# Fitting a minibinder to a phage head-tail adapter protein

A tyrosine stands out from the target's first helix, where two strands and a helix of the starting binder meet around it. The target is a phage head-tail adapter protein from a Chloroflexota bacterium, and the binder has 82 residues. All structures and binding effects here are computed predictions, not laboratory measurements.

Target sequence: MKSGMRLYIKKMIRTYGQSVKRKKRVKHEDNGEVYYTYTDEEPVRGQFSQLTALDQAVNRWGVPVEADYIGTFLPGTEIYEGDLLYIDNAWYEVVNIMYRRTSGEVDYIEVLLRKRK

Starting binder: MSKKTLKVKVTEDFTIKIQSTDDPNKIEIIFLENGKKIISFYLSSKGNEFKQSSDNEELTDKLIRKYISAVFRLLLRFLESQ

Here is the predicted structure of the unmutated complex.
């Protein structure tokens, strides 16, 4: 059942997902000072769902992280902590990433997203 | 094999359920309005293949698209409980 379900999850992302704008966070170190910039916007495809109070209570991430969305991506998608995604007319920051695996292979990538001003 | 059911109330009047079937390789996703079943669809797997089936594929696709967040979340939760 699990490997067949992985294929269905991938199909759902491809069929029902959406393409959103993404800015990659770039770390810079200059004279002992660390600062961040962002790349130009590039498309990334995923499925995005608002988190509910029930989702927070279940806490699949093992950490009580304030987040507004959960994002799910195909394996091999370049998405990292600190990256920004444009969803529902706002920018969201990737605050947590989990690689969901069954037998050593990444089945899909889950991220927690928090609204940024 | 114990029967497993998960559900989410999408609105006050609309619920989505996922449950196991007598076939250990098949699960059922049910759309309900005001407690009444509108339609089900089934996911079945064998090896590296999967199939989606329902009595009305067009209606099923519309409901999946309309409630994609809930359907997706419910499937992921069901996977984790396996």
């Amino acid at each position: 059942m699990k490997s067949g379900m992985r294929l269905y999850i991938k199909k759902m992302i491809r069929t029902y997902g959406q393409s959103v704008k993404r800015k990659k966070r770039v770390k810079h170190e200059d004279n002992g000072e660390v600062y961040y910039t962002y790349t130009d916007e590039e498309p990334v495809r995923g499925q995005f769902s608002q988190l509910t109070a029930l989702d927070q209570a279940v806490n699949r991430w093992g950490v009580p992280v304030e987040a507004d969305y959960i994002g799910t991506f195909l394996p091999g998608t370049e998405i990292y902590e600190g990256d920004l995604l444009y969803i529902d007319n706002a920018w969201y920051e990737v605050v947590n990433i989990m690689y969901r695996r069954t037998s050593g292979e990444v089945d899909y990538i889950e991220v927690l997203l928090r609204k940024r001003k | 094999m114990s029967k497993k059911t998960l559900k989410v109330k999408v609105t006050e009047d609309f619920t989505i359920k996922i449950q196991s079937t007598d076939d250990p390789n098949k699960i059922e996703i049910i759309f309900l309005e005001n407690g009444k079943k509108i339609i089900s669809f089934y996911l079945s797997s064998k090896g590296n293949e999967f199939k989606q089936s329902s009595d009305n594929e067009e209606l099923t696709d519309k409901l999946i698209r309309k409630y994609i967040s809930a359907v997706f979340r419910l499937l992921l939760r069901f996977l984790e409980s396996q």

Each design makes one edit to the current lead, initially the starting binder, and only improvements are carried forward.

## 1. Position 68

Binder Ile68 touches only target Tyr16, so what does phenylalanine in its place do? Predicted affinity increases, and this design becomes the current lead. The binder shifts, and the ring reaches target Met12, Ile13, Tyr16 and Gln47, probably filling a largely nonpolar patch more fully.

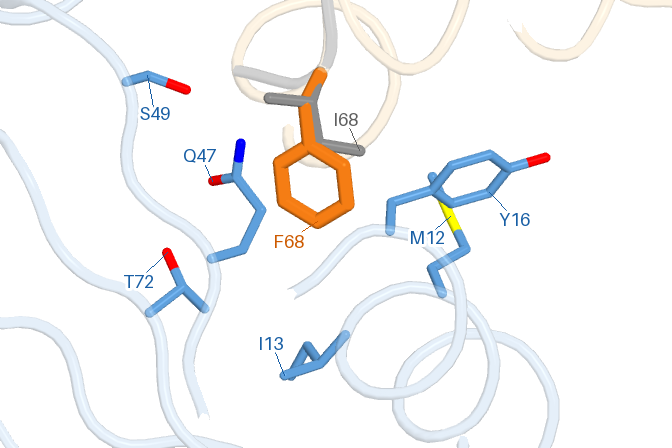
Phenylalanine (orange) in place of Ile68 (gray), with target residues including Met12, Ile13, Tyr16 and Gln47 in blue. These views use one predicted model apiece and draw its polar contacts as dashes; the discussion ignores those that don't recur across predictions.

## 2. Position 68

What about proline in place of Phe68, the ring on that patch? Predicted affinity falls. The binder moves, and proline only grazes target Met12, Tyr16 and Gln47. It likely gives up packing and may distort the binder's helix.

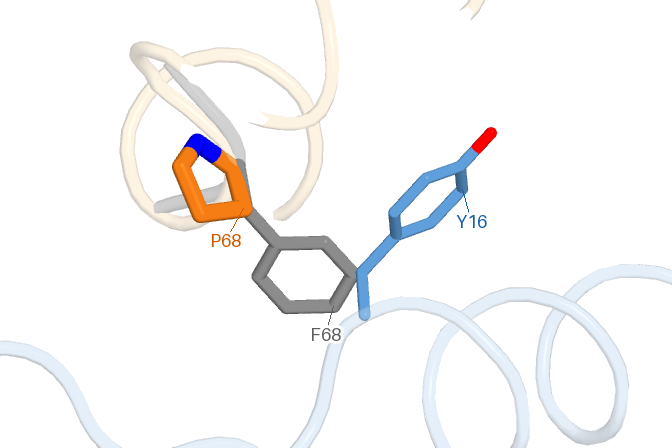
Proline in place of Phe68, with target Tyr16.

## 3. Position 80

Binder Glu80 now just brushes target Thr102. Does arginine in its place matter? Predicted affinity rises sharply, giving a new current lead. In a shifted pose, arginine hydrogen-bonds to target Tyr108, though it also nears the positive Arg100. The bond and repacking elsewhere may help, but the contacts do not fully explain so large a gain.

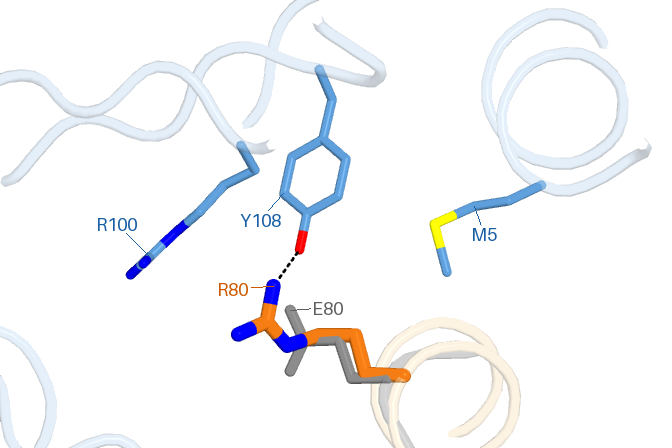
Arginine in place of Glu80, with target Met5, Arg100 and Tyr108.

## 4. Position 75

What follows from aspartate in place of Leu75, which lightly touches target Tyr8 and Met12? This design is expected to be a weaker binder. The pose changes, and aspartate rests against Tyr8 and hydrogen-bonds to it. One bond probably cannot repay the cost of putting a charge among nonpolar groups.

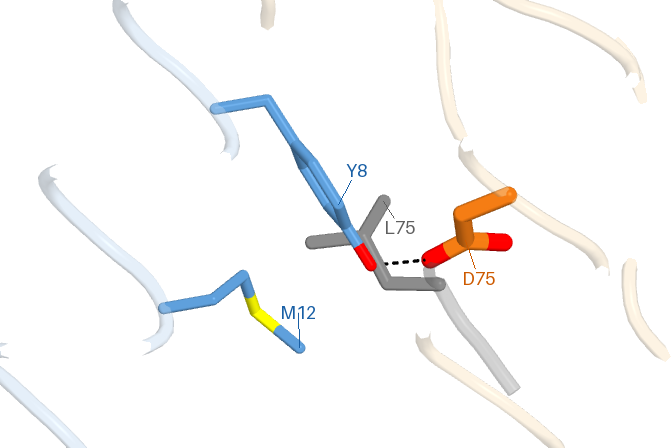
Aspartate in place of Leu75, with target Tyr8 and Met12.

## 5. Position 27

On a binder strand, Ile27 lies against target Tyr8. How does tyrosine in its place fare? Predicted binding is reduced. The binder resettles, and the new ring finds no lasting target contact, perhaps because it is too bulky for isoleucine's space.

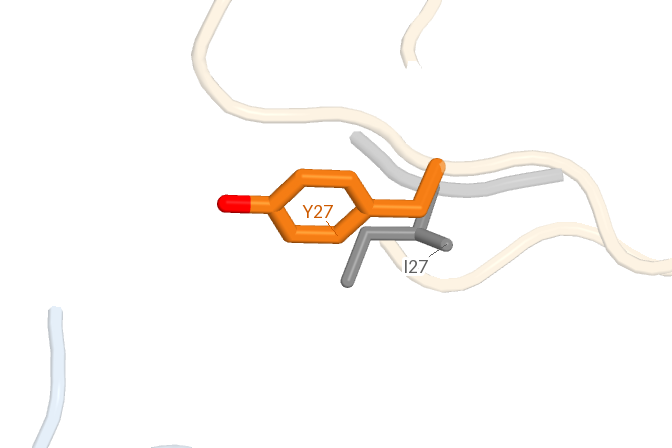
Tyrosine in place of Ile27, with no target residue near enough to show.

## 6. Position 25

What happens with glutamine in place of Asn25, a loop residue whose backbone hydrogen-bonds to target Tyr8? Predicted binding is essentially unchanged. Glutamine keeps the bond, which presumably depends little on the side chain.

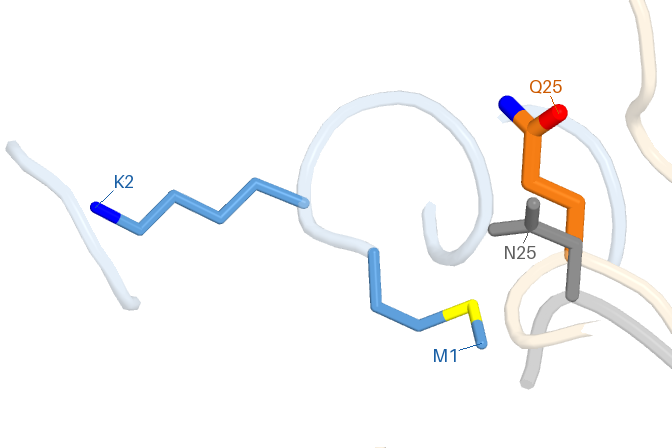
Glutamine in place of Asn25, with target Met1 and Lys2.

## 7. Position 69

From the binder's helix, Ser69 hydrogen-bonds to target Ser49. What does phenylalanine in its place bring? Predicted affinity falls steeply. The ring meets target Leu51 and Ile70, but the bond is gone and the binder is displaced. This spot appears to suit a compact polar group.

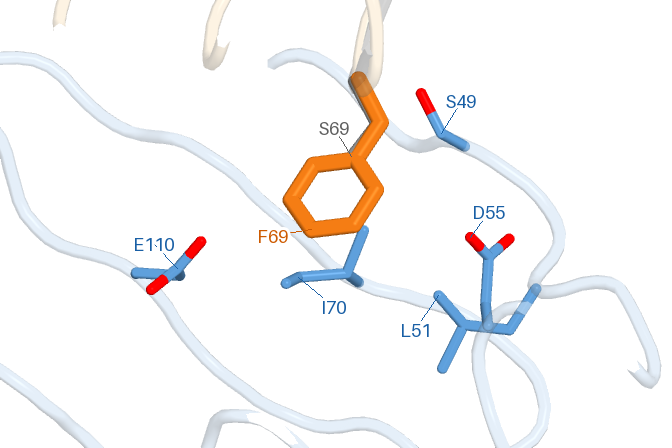
Phenylalanine in place of Ser69, with target residues including Ser49, Leu51 and Ile70.

## 8. Position 48

And methionine in place of Asn48, a loop residue that scarcely reaches target Leu7? Predicted affinity decreases. Methionine settles against target Tyr16, while binder Ser45 loses target Tyr8 and binder Phe50 loses both Leu7 and Tyr8. The new contact seems to cost more packing than it adds.

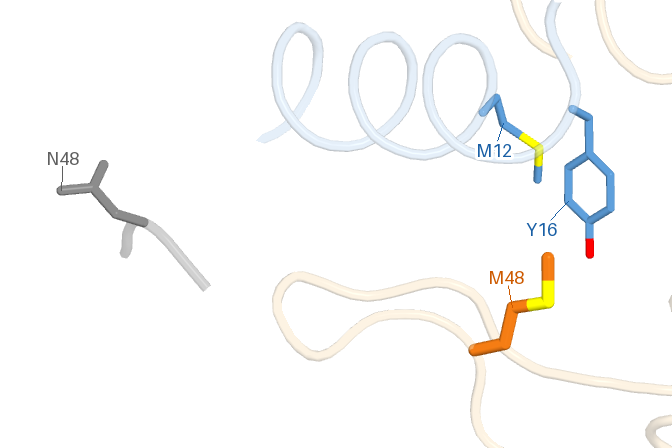
Methionine in place of Asn48, with target Met12 and Tyr16.

## 9. Position 43

The binder's strand residue Leu43 rests on target Tyr8. What does valine in its place change? Predicted binding is improved, and this design becomes the current lead. Valine touches target Met5 as well as Tyr8, and hydrogen bonds form from binder Asn25 to target Lys2 and from binder Ser45 to the backbone of target Gly4. A shorter side chain, well suited to strands, may let the sheet sit closer.

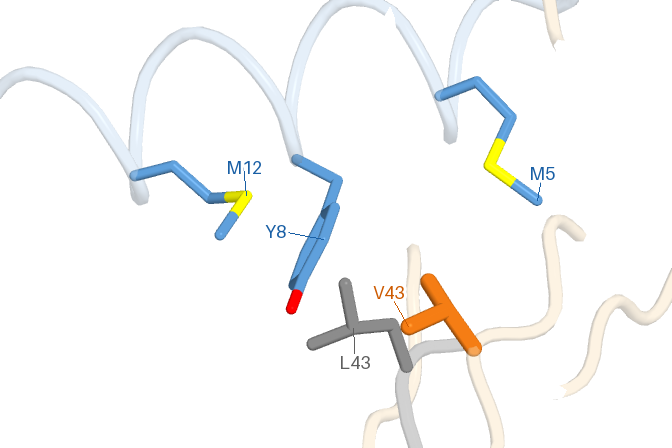
Valine in place of Leu43, with target Met5, Tyr8 and Met12.

## 10. Position 44

Next door, binder Ser44 skims target Met5. Does threonine in its place make a difference? Predicted affinity holds about level. Threonine has no consistent target contact, suggesting that this position contributes little.

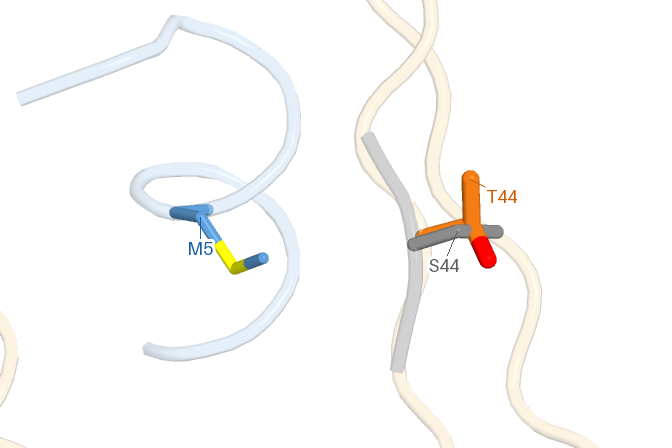
Threonine in place of Ser44, with target Met5.

## 11. Position 49

What of aspartate in place of Glu49, which grazes target Gly4 and Leu7? Predicted binding is much the same. Aspartate preserves the charge and both faint contacts, so the shorter reach probably matters little.

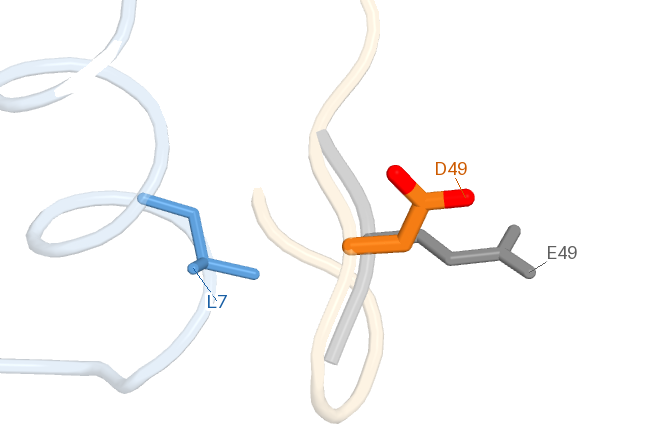
Aspartate in place of Glu49, with target Leu7.

## 12. Position 45

Binder Ser45 sits against target Gly4 and Met5, hydrogen-bonding to the glycine's backbone. How does lysine in its place compare? The result is expected to be a weaker binder. Lysine touches target Met1 and Gly4 without that bond, and the binder's loops lose hydrogen bonds to target Lys2 and Gly4. Its length likely disrupts a close fit.

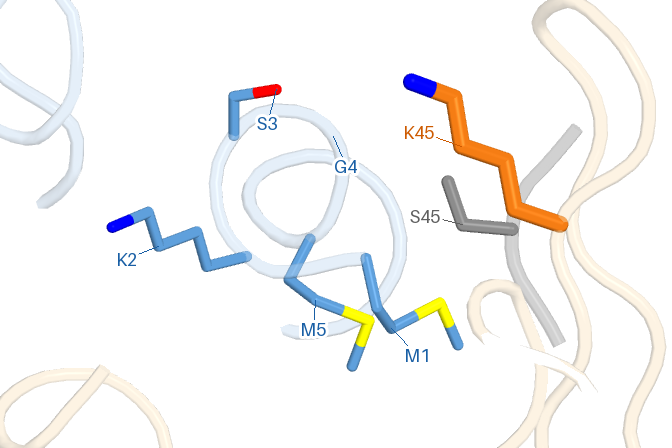
Lysine in place of Ser45, with target Met1 through Met5.

## 13. Position 44

Given serine's slight contact with target Met5, what does leucine in place of Ser44 do? Predicted affinity hardly moves. Like threonine, leucine finds no stable partner on the target, so its extra nonpolar surface apparently goes unused.

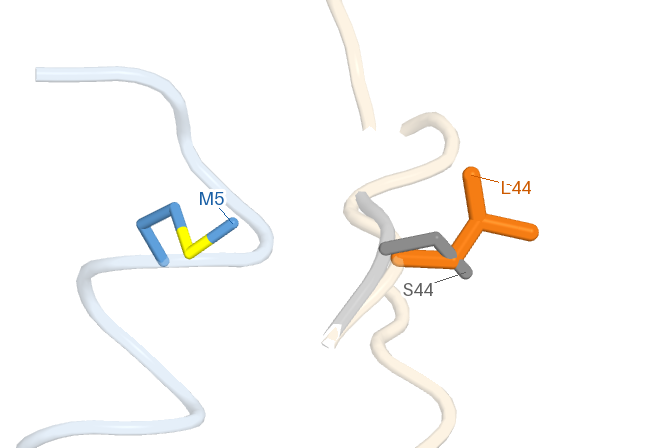
Leucine in place of Ser44, with target Met5.

## 14. Position 50

Binder Phe50 lies across target Gly4, Leu7, Tyr8 and Lys11. What comes of tyrosine in its place? Predicted binding is about unchanged. Tyrosine keeps all these contacts but Gly4, suggesting that the shared aromatic ring does the work.

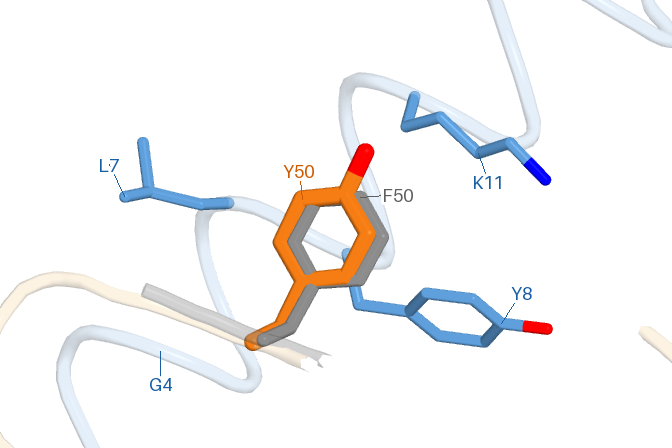
Tyrosine in place of Phe50, with target Gly4, Leu7, Tyr8 and Lys11.

## 15. Position 69

In the current lead, Ser69 hydrogen-bonds to target Gln47 and the backbone of Phe48. How does asparagine in its place fare? Predicted affinity stays roughly level. Asparagine makes both bonds and touches target Ser49, apparently filling a polar role that phenylalanine cannot.

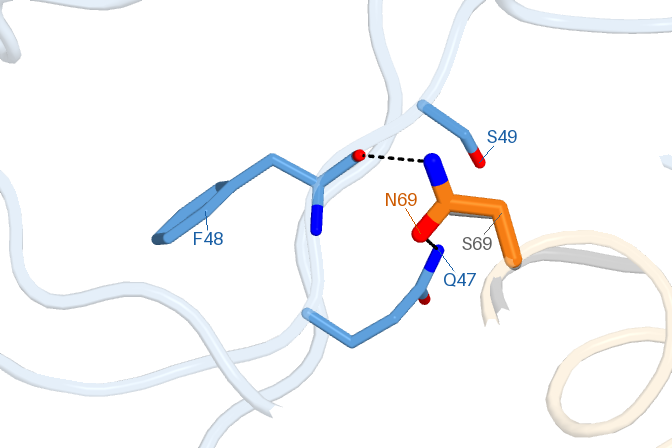
Asparagine in place of Ser69, with target Gln47, Phe48 and Ser49.

## 16. Position 73

Binder Arg73 forms salt bridges with target Asp55 and Glu110, hydrogen-bonds to Thr72, and leans on Gln47 and Ile70. What happens with methionine in its place? Predicted binding is greatly reduced. Methionine touches target Val58 and Arg60 instead. An uncharged side chain cannot pair with the two acids, which likely explains the loss.

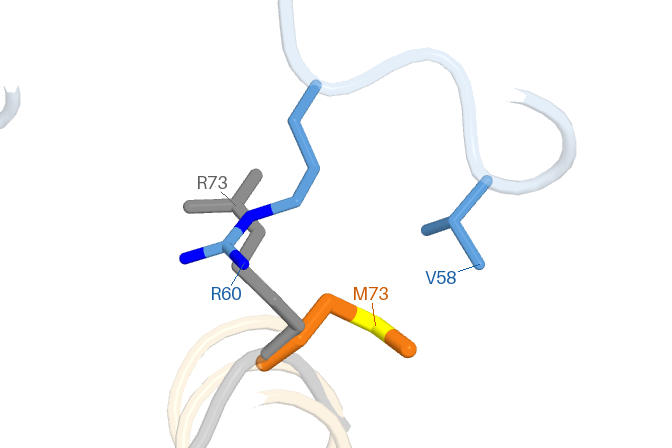
Methionine in place of Arg73, with target Val58 and Arg60.

## 17. Position 24

What about glutamate in place of Pro24, whose backbone hydrogen-bonds to target Lys2? Predicted affinity is little changed. The backbone bond persists and no salt bridge appears, so the new charge seems to add little.

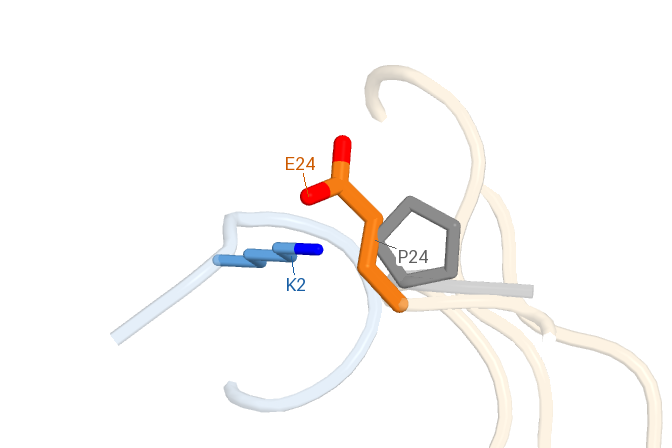
Glutamate in place of Pro24, with target Lys2.

## 18. Position 44

Does alanine in place of Ser44, at the fringe of target Met5, alter anything? Predicted binding is effectively unchanged. Alanine brushes Met5 just as lightly, so the serine hydroxyl appears dispensable.

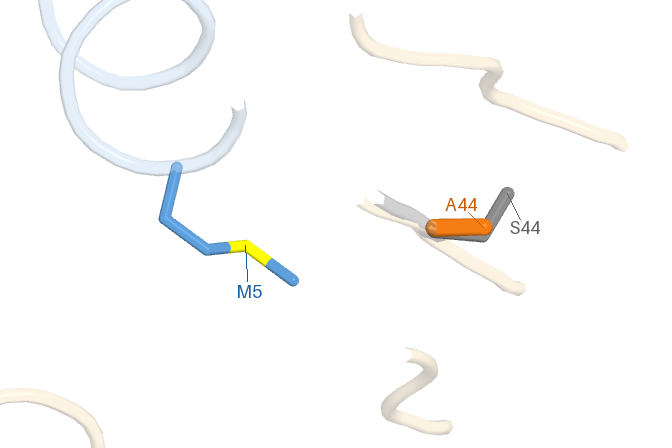
Alanine in place of Ser44, with target Met5.

## What the predictions favor

The best design overall is design 9, with phenylalanine in place of Ile68, arginine in place of Glu80 and valine in place of Leu43. It is expected to be a much stronger binder than the starting design.

Final binder: MSKKTLKVKVTEDFTIKIQSTDDPNKIEIIFLENGKKIISFYVSSKGNEFKQSSDNEELTDKLIRKYFSAVFRLLLRFLRSQ

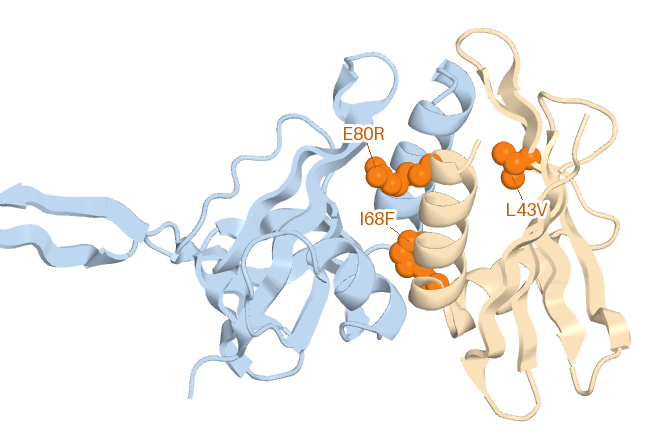
The whole final complex, with the target pale blue, the binder pale orange and side chains that differ from the start as orange spheres.

Along the target's first helix, the predictions favor nonpolar side chains sized to their spaces. Binder Ile27 and Val43 cover target Met5, while Val43, Leu75 and an aromatic ring at position 50 surround target Tyr8. Binder Phe68 spans target Met12 and Tyr16. The binder's Phe72, Leu76 and Leu79 also pack along this helix, though no edit tests them.

Around that core, the predictions favor specific polar partners on the binder: Arg73 for target Asp55 and Glu110, serine or asparagine at position 69 for target Gln47 and the Phe48 backbone, and little Ser45 for target Gly4. Arginine is strongly preferred to glutamate at position 80, for uncertain reasons, since its bond to target Tyr108 is absent from the final model. Binder positions 24, 25, 44 and 49 tolerate the edits tried.

The predictions argue most strongly against removing the charge at binder position 73 or putting a bulky ring at 69. They also disfavor proline at 68, aspartate at 75, tyrosine at 27, lysine at 45 and methionine at 48. A new contact has to be weighed against those it displaces.